# Mutating a minibinder against serine acetyltransferase

The target is serine acetyltransferase from Alphaproteobacteria.

Target sequence: MTSTAPPAALAGTPASRLRQDFEAWARASGRRADFRLALRLAFLEPGFQLALSLRLQEALGRVPLVGRALRRLLWYATTIGTGCHIATGASFGGGLYMPHPTGIVIGSGARVGSHASIFQQVTLGRRDPDVAGEPTVGDHCRLGAGAKILGAIRLGDHVSVGANAVVLADVPAGHTAVGIPARILAPT

Starting binder sequence: SDEPHELTDEEFEELKRKLLSPDVTDEEIEDAAAAAVRALAAGDPKALIILPLTPIAAMLKPN

Predicted structure:
């Protein structure tokens, strides 16, 4: 199954998405979004450093040839340094929160909305390596540690995925997916 | 285009002024980042000042 429509454009600008990332991390830490916090996150918080790298890769990719070459180098350094394999083709809305940046794998066709929380060892990938199709995830989703979200499926806004769930079907907005294979639970 | 391009002294000072201004726009931040990438590719050490200012400006800009 393949889409002939182009992916939906991300909301905002790369700078505005980074600002939303910073604000999400400020809220999670209970701190003011000021210069001191910006330095603390940039130098001492690996999860923010991963988000910052993704935003820098996006910005570098906008400069053809030399920017794209530098993006490849940054991608490689980030992949080796964190143990997260996040393809440059994947897209993320602002407010990205990855507090435990290890073992995350996200394929090039994955599309993630704004204010996503993505925990360690989450996979957004193909169901079958030989068949194209990767997930689209809405806004304000929480992807629990170890979740495997596979195939050309859609998770609506405000979806929660339980730890280690294997999600192979669409999840309507506000619903929760848990288990292997995942069971879809209506909102409470 | 993406060709390496050293910043003139005038361009460098203007980018610094914009990035340190509370009124800097998102577009100005992104344009500065692109200019700094092209300068970095040209081996221009001024890029090493502009590049880190761009994410700082983005994070701290009021809107």
């Amino acid at each position: 199954m393949t889409s002939t429509a182009p992916p939906a454009a991300l909301a905002g600008t790369p700078a505005s998405r980074l600002r939303q990332d910073f604000e999400a991390w400020a809220r999670a830490s209970g701190r003011r979004a000021d210069f001191r916090l910006a330095l603390r996150l940039a130098f001492l918080e690996p999860g923010f450093q991963l988000a910052l790298s993704l935003r820098l890769q996006e910005a570098l990719g906008r400069v053809p040839l030399v920017g794209r070459a530098l993006r490849r180098l940054l991608w490689y350094a980030t992949t080796i340094g964190t143990g997260c394999h996040i393809a440059t083709g994947a897209s993320f809305g602002g407010g990205l929160y990855m507090p435990h940046p290890t073992g995350i794998v996200i394929g090039s066709g994955a599309r993630v909305g704004s204010h996503a929380s993505i925990f360690q060892q989450v996979t957004l990938g193909r169901r079958d390596p030989d068949v194209a199709g990767e997930p689209t995830v809405g806004d304000h989703c929480r992807l629990g540690a170890g979740a495997k979200i596979l195939g050309a499926i859609r998770l609506g806004d405000h979806v929660s995925v339980g730890a280690n769930a294997v999600v192979l079907a669409d999840v309507p907005a506000g619903h929760t997916a848990v288990g292997i294979p995942a069971r879809i639970l209506a909102p409470t | 285009s993406d060709e390496p391009h050293e910043l003139t002294d005038e361009e460098f000072e203007e980018l610094k002024r914009k990035l340190l201004s509370p009124d800097v726009t998102d577009e100005e931040i992104e344009d500065a980042a692109a200019a700094a990438v092209r300068a970095l590719a040209a081996g221009d050490p001024k890029a090493l000042i502009i590049l880190p200012l761009t994410p700082i400006a983005a994070m701290l800009k009021p809107n």

All structures here are models, and the effects on binding are computed estimates that no experiment has tested.

## 1. Leu40Ser

Where does the Leu40Ser variant land relative to the starting design, our first baseline? Below it in predicted binding, so Leu40 stays.

Leu40, in the binder's second helix, only grazes target Leu70, and serine makes no lasting contact. Binder Asp26 also loses its hydrogen bond to target Thr13, and binder Val37 loses contact with target Val63. A small polar side chain probably gives this hydrophobic edge too little support.

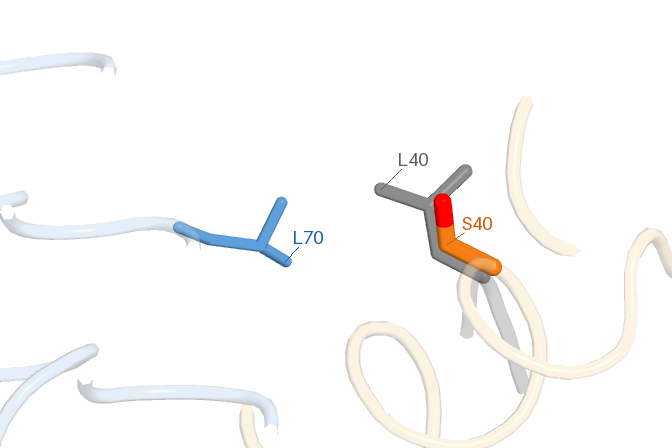
Leu40Ser beside target Leu70, with the old side chain in gray, the new one in orange and the target in blue. The close-ups each come from a single predicted structure, whose polar contacts are dashed; the text follows the consensus of the predictions, so the two can differ.

## 2. Pro55Ile

Is Pro55Ile beneficial, detrimental or neutral? It is predicted to be beneficial, and the variant becomes the baseline.

Pro55, in the binder's third helix, lies just within reach of target Leu18 and Leu52. Isoleucine settles against Leu52, suggesting that its branched side chain fills this nonpolar space better. Elsewhere, binder Val37 gains target Ala59 and binder Pro4 gains target Val63, while binder Asp26 lets go of target Thr13.

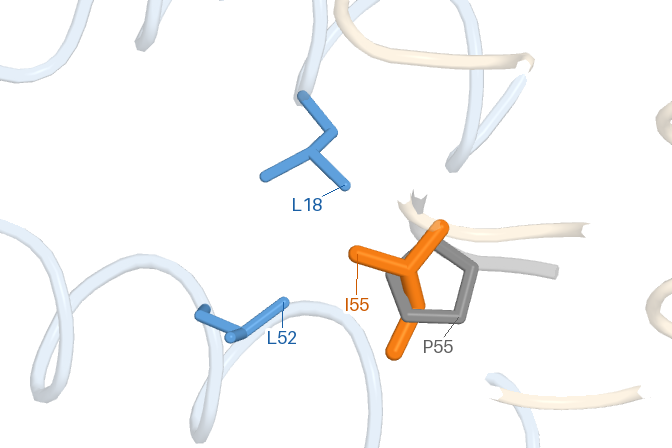
Pro55Ile beside target Leu18 and Leu52.

## 3. Ala41Trp and Ala58Asp

Do Ala41Trp and Ala58Asp together improve recognition of the target? No, predicted recognition worsens greatly, and neither is kept.

In the baseline, Ala41 in the binder's second helix meets target Val66. Ala58 in the third helix rests against target Ala15 and forms a backbone hydrogen bond with target Arg19. The variant cannot be placed reliably, so its contacts are unknown. Tryptophan may be too bulky, or aspartate's charge may be costly to bury, but their effects cannot be separated.

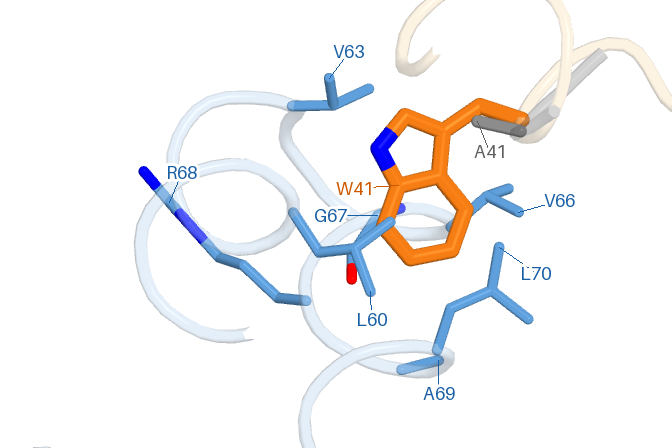
Ala41Trp laid onto the earlier design's pose, near target Leu60, Val63, Val66 and Leu70.

## 4. Leu60Met

Is Leu60Met affinity-enhancing, affinity-reducing or affinity-neutral? It is modeled as affinity-reducing, so the baseline stands.

At position 60 in the binder's third helix, both side chains contact target Phe22, Asp34 and Phe35. The only contact lost is elsewhere, between binder Leu40 and target Leu70. The local contacts do not explain the decline.

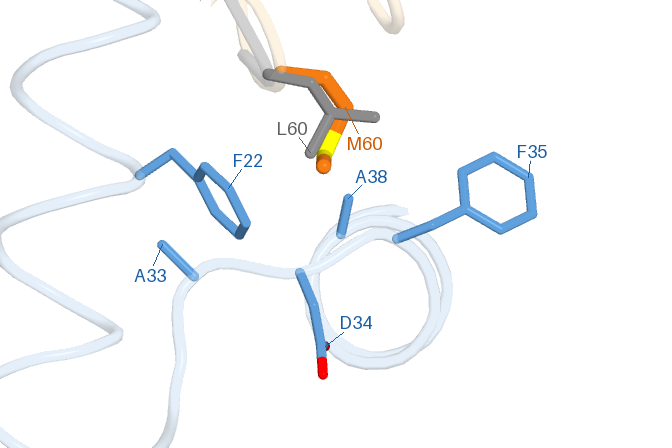
Binder Leu60Met near target Phe22, Asp34 and Phe35.

## 5. Val37Met

Should Val37Met be avoided? Yes, predicted binding drops, and Val37 stays.

From the binder's second helix, valine touches target Ala59, Leu60 and Val63. Methionine keeps Ala59 and Leu60 but misses Val63, and binder Leu40 loses target Leu70. A compact, branched side chain seems to fit this patch better than a long, flexible one.

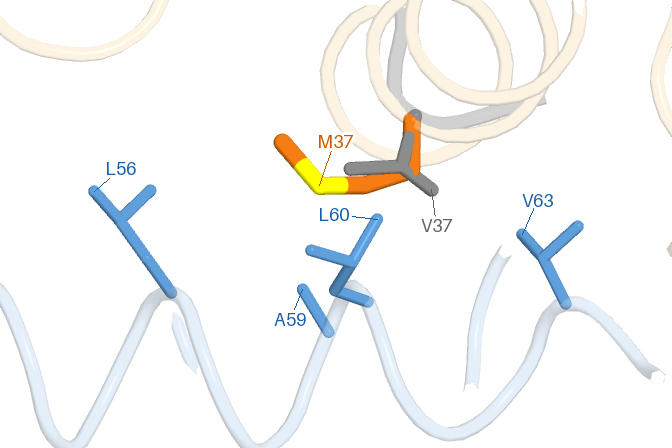
Val37Met near target Leu56, Ala59, Leu60 and Val63.

## 6. Glu30Phe and Arg38Asp

Where does the variant with Glu30Phe and Arg38Asp land relative to the baseline? Far below it in predicted binding, and both mutations are dropped.

Both sites lie in the binder's second helix. Glu30 hydrogen-bonds to target Thr13 and the backbone of target Ala15, while Arg38 only brushes target Val63. No dependable bound arrangement emerges for the variant. Phenylalanine cannot make glutamate's hydrogen bonds, and aspartate reverses the charge at position 38, so either could contribute.

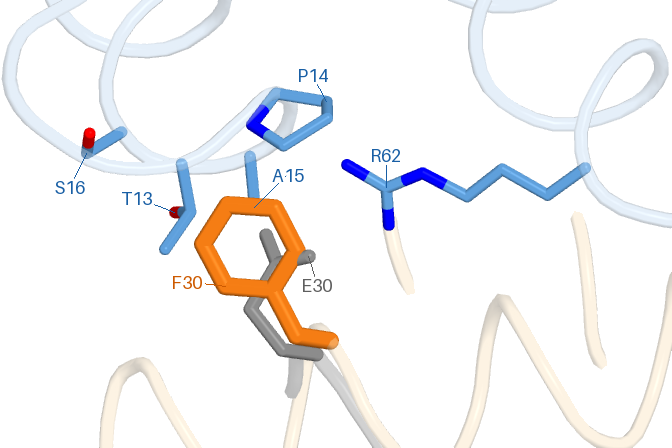
Glu30Phe laid onto the earlier design's pose, near target Thr13, Pro14, Ala15 and Arg62.

## 7. Pro4Thr and Glu30Gln

Which describes Pro4Thr with Glu30Gln: beneficial, detrimental or neutral? Strongly detrimental, by prediction, so the baseline is unchanged.

Pro4, in the binder's N-terminal loop, contacts target Val63, whereas threonine finds no stable partner. Binder Gln30 keeps the hydrogen bond to target Thr13 but loses the one to the target's Ala15 backbone, perhaps because a neutral amide is a weaker acceptor than a carboxylate. Neither mutation can be blamed alone.

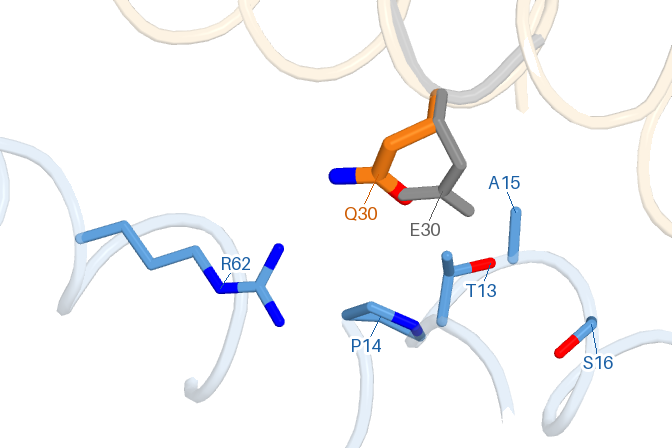
Glu30Gln near target Thr13, Pro14, Ala15 and Arg62.

## 8. Glu3Trp

Does Glu3Trp improve recognition of the target? No, modeled recognition worsens, and Glu3 stays.

Glu3, in the same binder loop, skims target Val63 and Pro64. Tryptophan reaches target Leu65, but neighboring binder Pro4 loses target Val63. The large ring may gain its contact at the expense of the loop's existing fit.

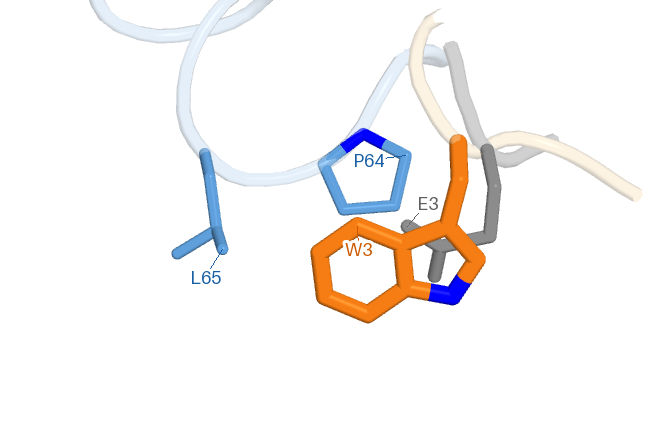
Glu3Trp beside target Pro64 and Leu65.

## 9. Glu30Met and Leu60Met

Do Glu30Met and Leu60Met together enhance affinity, reduce it or leave it unchanged? They are predicted to enhance it, and both enter the baseline.

Binder Met30 gives up glutamate's hydrogen bonds and lies against target Thr13, Pro14, Ala59 and Arg62. Binder Met60 keeps the partners that leucine has. Contacts also shift elsewhere: binder Asp2 gains target Pro64, binder Ile29 gains target Ala15, and binder Pro4 moves from target Val63 to Val66. Binder Val37 and Leu40 lose target Ala59 and Leu70, respectively.

Since Leu60Met alone fares worse on the same baseline, the gain points to Met30. Its flexible, nonpolar chain may follow this surface closely enough to outweigh the lost hydrogen bonds.

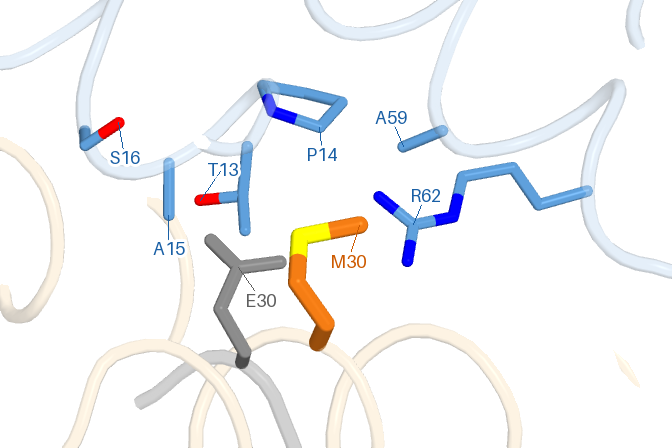
Glu30Met near target Thr13, Pro14, Ala59 and Arg62.

## 10. Ala33Phe

Should Ala33Phe be avoided? No, it boosts predicted binding and is carried forward.

Ala33, in the binder's second helix, has no persistent contact with the target. Phenylalanine reaches Leu56, Ala59 and Leu60 on a target helix, with no contacts lost elsewhere. The ring probably fills unused space over this hydrophobic patch.

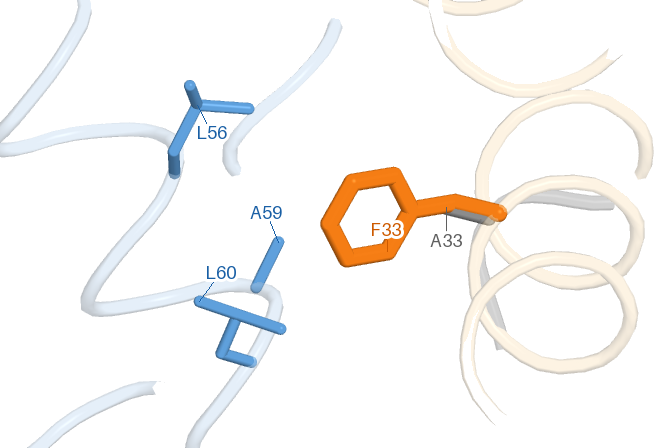
Binder Ala33Phe beside target Leu56, Ala59 and Leu60.

## 11. Ile56Phe

Where does the Ile56Phe variant land relative to the baseline? About on par in predicted binding, so isoleucine stays.

Ile56, in the binder's third helix, leans on target Phe35. Phenylalanine keeps that contact and adds target Ala38 and Leu39. The wider footprint brings no clear gain, and the contacts alone do not say why.

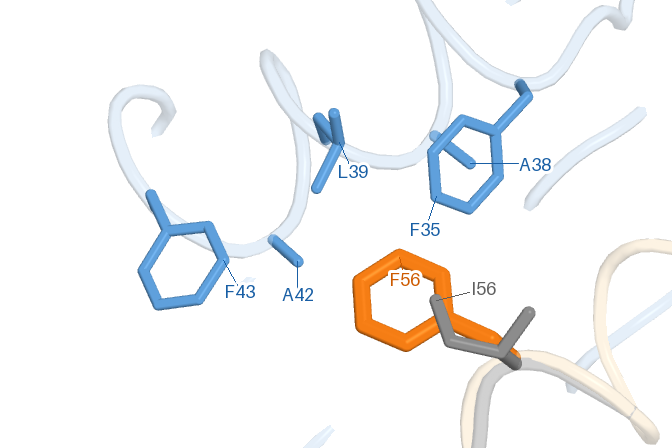
Ile56Phe near target Phe35, Ala38 and Leu39.

## 12. Asp2Glu

Is Asp2Glu best called beneficial, detrimental or neutral? Neutral, according to the prediction, and it is not adopted.

Either acidic residue in the binder's N-terminal loop touches target Pro64. Lengthening the side chain preserves both charge and partner, which plausibly explains why little changes.

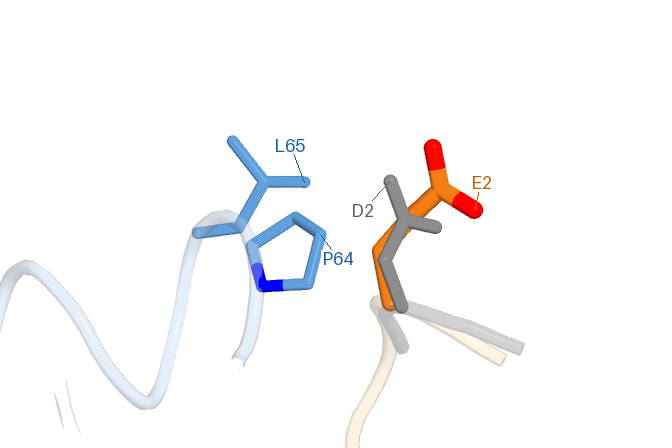
Asp2Glu beside target Pro64 and Leu65.

## 13. Pro4Val

Does Pro4Val confer better recognition of the target? No, computed recognition is essentially unaffected, and Pro4 stays.

In the binder's loop, proline rests against target Val66, while valine makes only glancing contact. This particular contact therefore seems to contribute little.

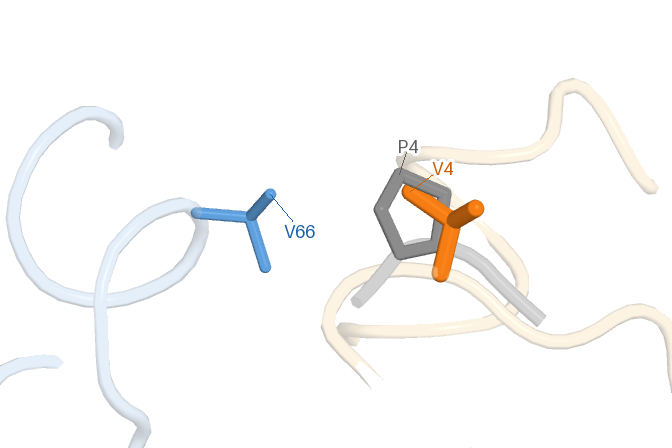
Pro4Val beside target Val66.

## 14. Ala58Tyr

Is Ala58Tyr affinity-enhancing, affinity-reducing or affinity-neutral? It is predicted to reduce affinity sharply, so Ala58 stays.

Alanine in the binder's third helix sits against target Ala15, with a backbone hydrogen bond to target Arg19. With tyrosine, the binder has no trustworthy placement on the target. The likely reason is that the chains approach too closely here to admit a ring. Crowding could also account for the earlier variant containing Ala58Asp.

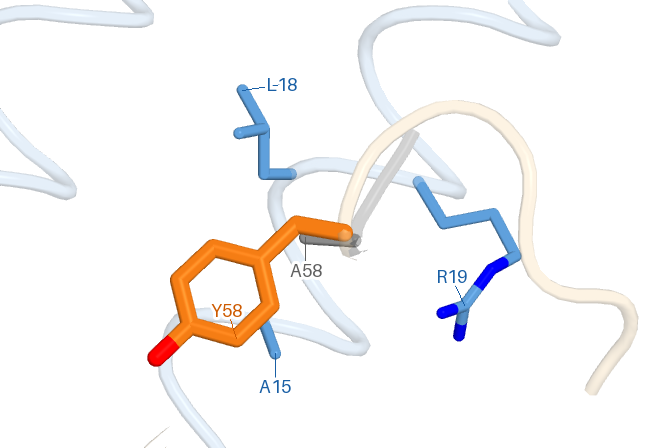
Ala58Tyr laid onto the earlier design's pose, near target Ala15, Leu18 and Arg19.

## 15. Leu40Phe

Should Leu40Phe be avoided? Not necessarily; its expected effect on binding is neutral, though the baseline keeps leucine.

Phenylalanine in the binder's second helix turns a marginal contact with target Leu70 into a fuller one. Together with Leu40Ser, this suggests that a sizable hydrophobic residue is useful here, but that bulk beyond leucine adds little.

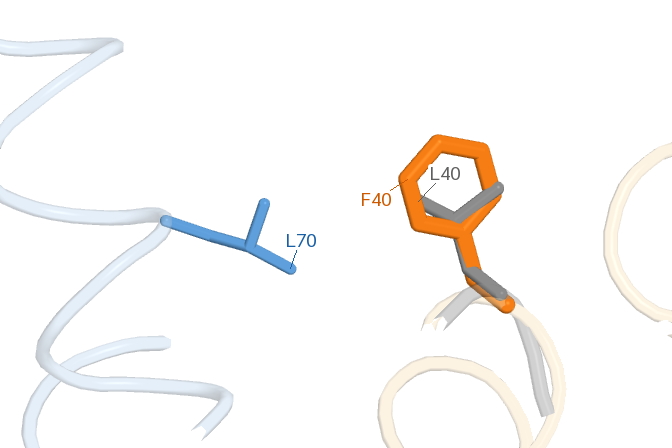
Leu40Phe beside target Leu70.

## The resulting design

The best design is variant 10, which carries Glu30Met, Ala33Phe, Pro55Ile and Leu60Met. Its predicted binding is far better than that of the starting design, and its interface is modeled with confidence.

Final binder sequence: SDEPHELTDEEFEELKRKLLSPDVTDEEIMDAFAAAVRALAAGDPKALIILPLTIIAAMMKPN

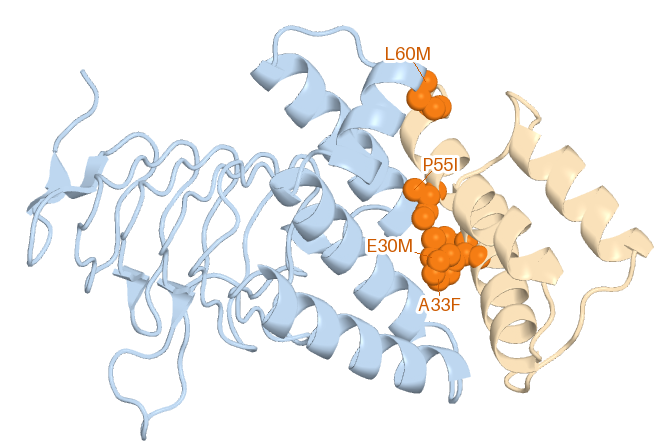
The whole final complex, with the target in pale blue, the binder in pale orange and the side chains that differ from the start as orange spheres.

## What this target wants from a binder

The predictions favor a largely hydrophobic face built from two binder helices. On the second helix, they favor flexible methionine at position 30, spanning target Thr13 to Ala15 as well as Ala59 and Arg62. An aromatic ring suits position 33, over target Leu56, Ala59 and Leu60. Compact valine suits position 37, and leucine or phenylalanine suits position 40.

On the third helix, they favor isoleucine over proline at position 55, which meets target Leu56 in the final model. Position 56 accepts isoleucine or phenylalanine. Binder Met59, never varied, contacts target Leu18, Phe22, Ala38 and Phe48. Binder Met60 covers target Phe22, Asp34 and Phe35, though nothing shows it to be better than leucine. Target Arg19 supplies the polar contacts: a salt bridge with binder Asp26 and backbone hydrogen bonds with binder Ala58 and Lys61.

The predictions argue most clearly against a bulky replacement for binder Ala58, and also against serine at 40, methionine at 37 and tryptophan at 3. Ala41Trp with Ala58Asp, Glu30Phe with Arg38Asp, and Pro4Thr with Glu30Gln are strongly disfavored as pairs. Overall, the predictions favor adding nonpolar contact where there appears to be room, at binder positions 30, 33 and 55, while keeping position 58 small.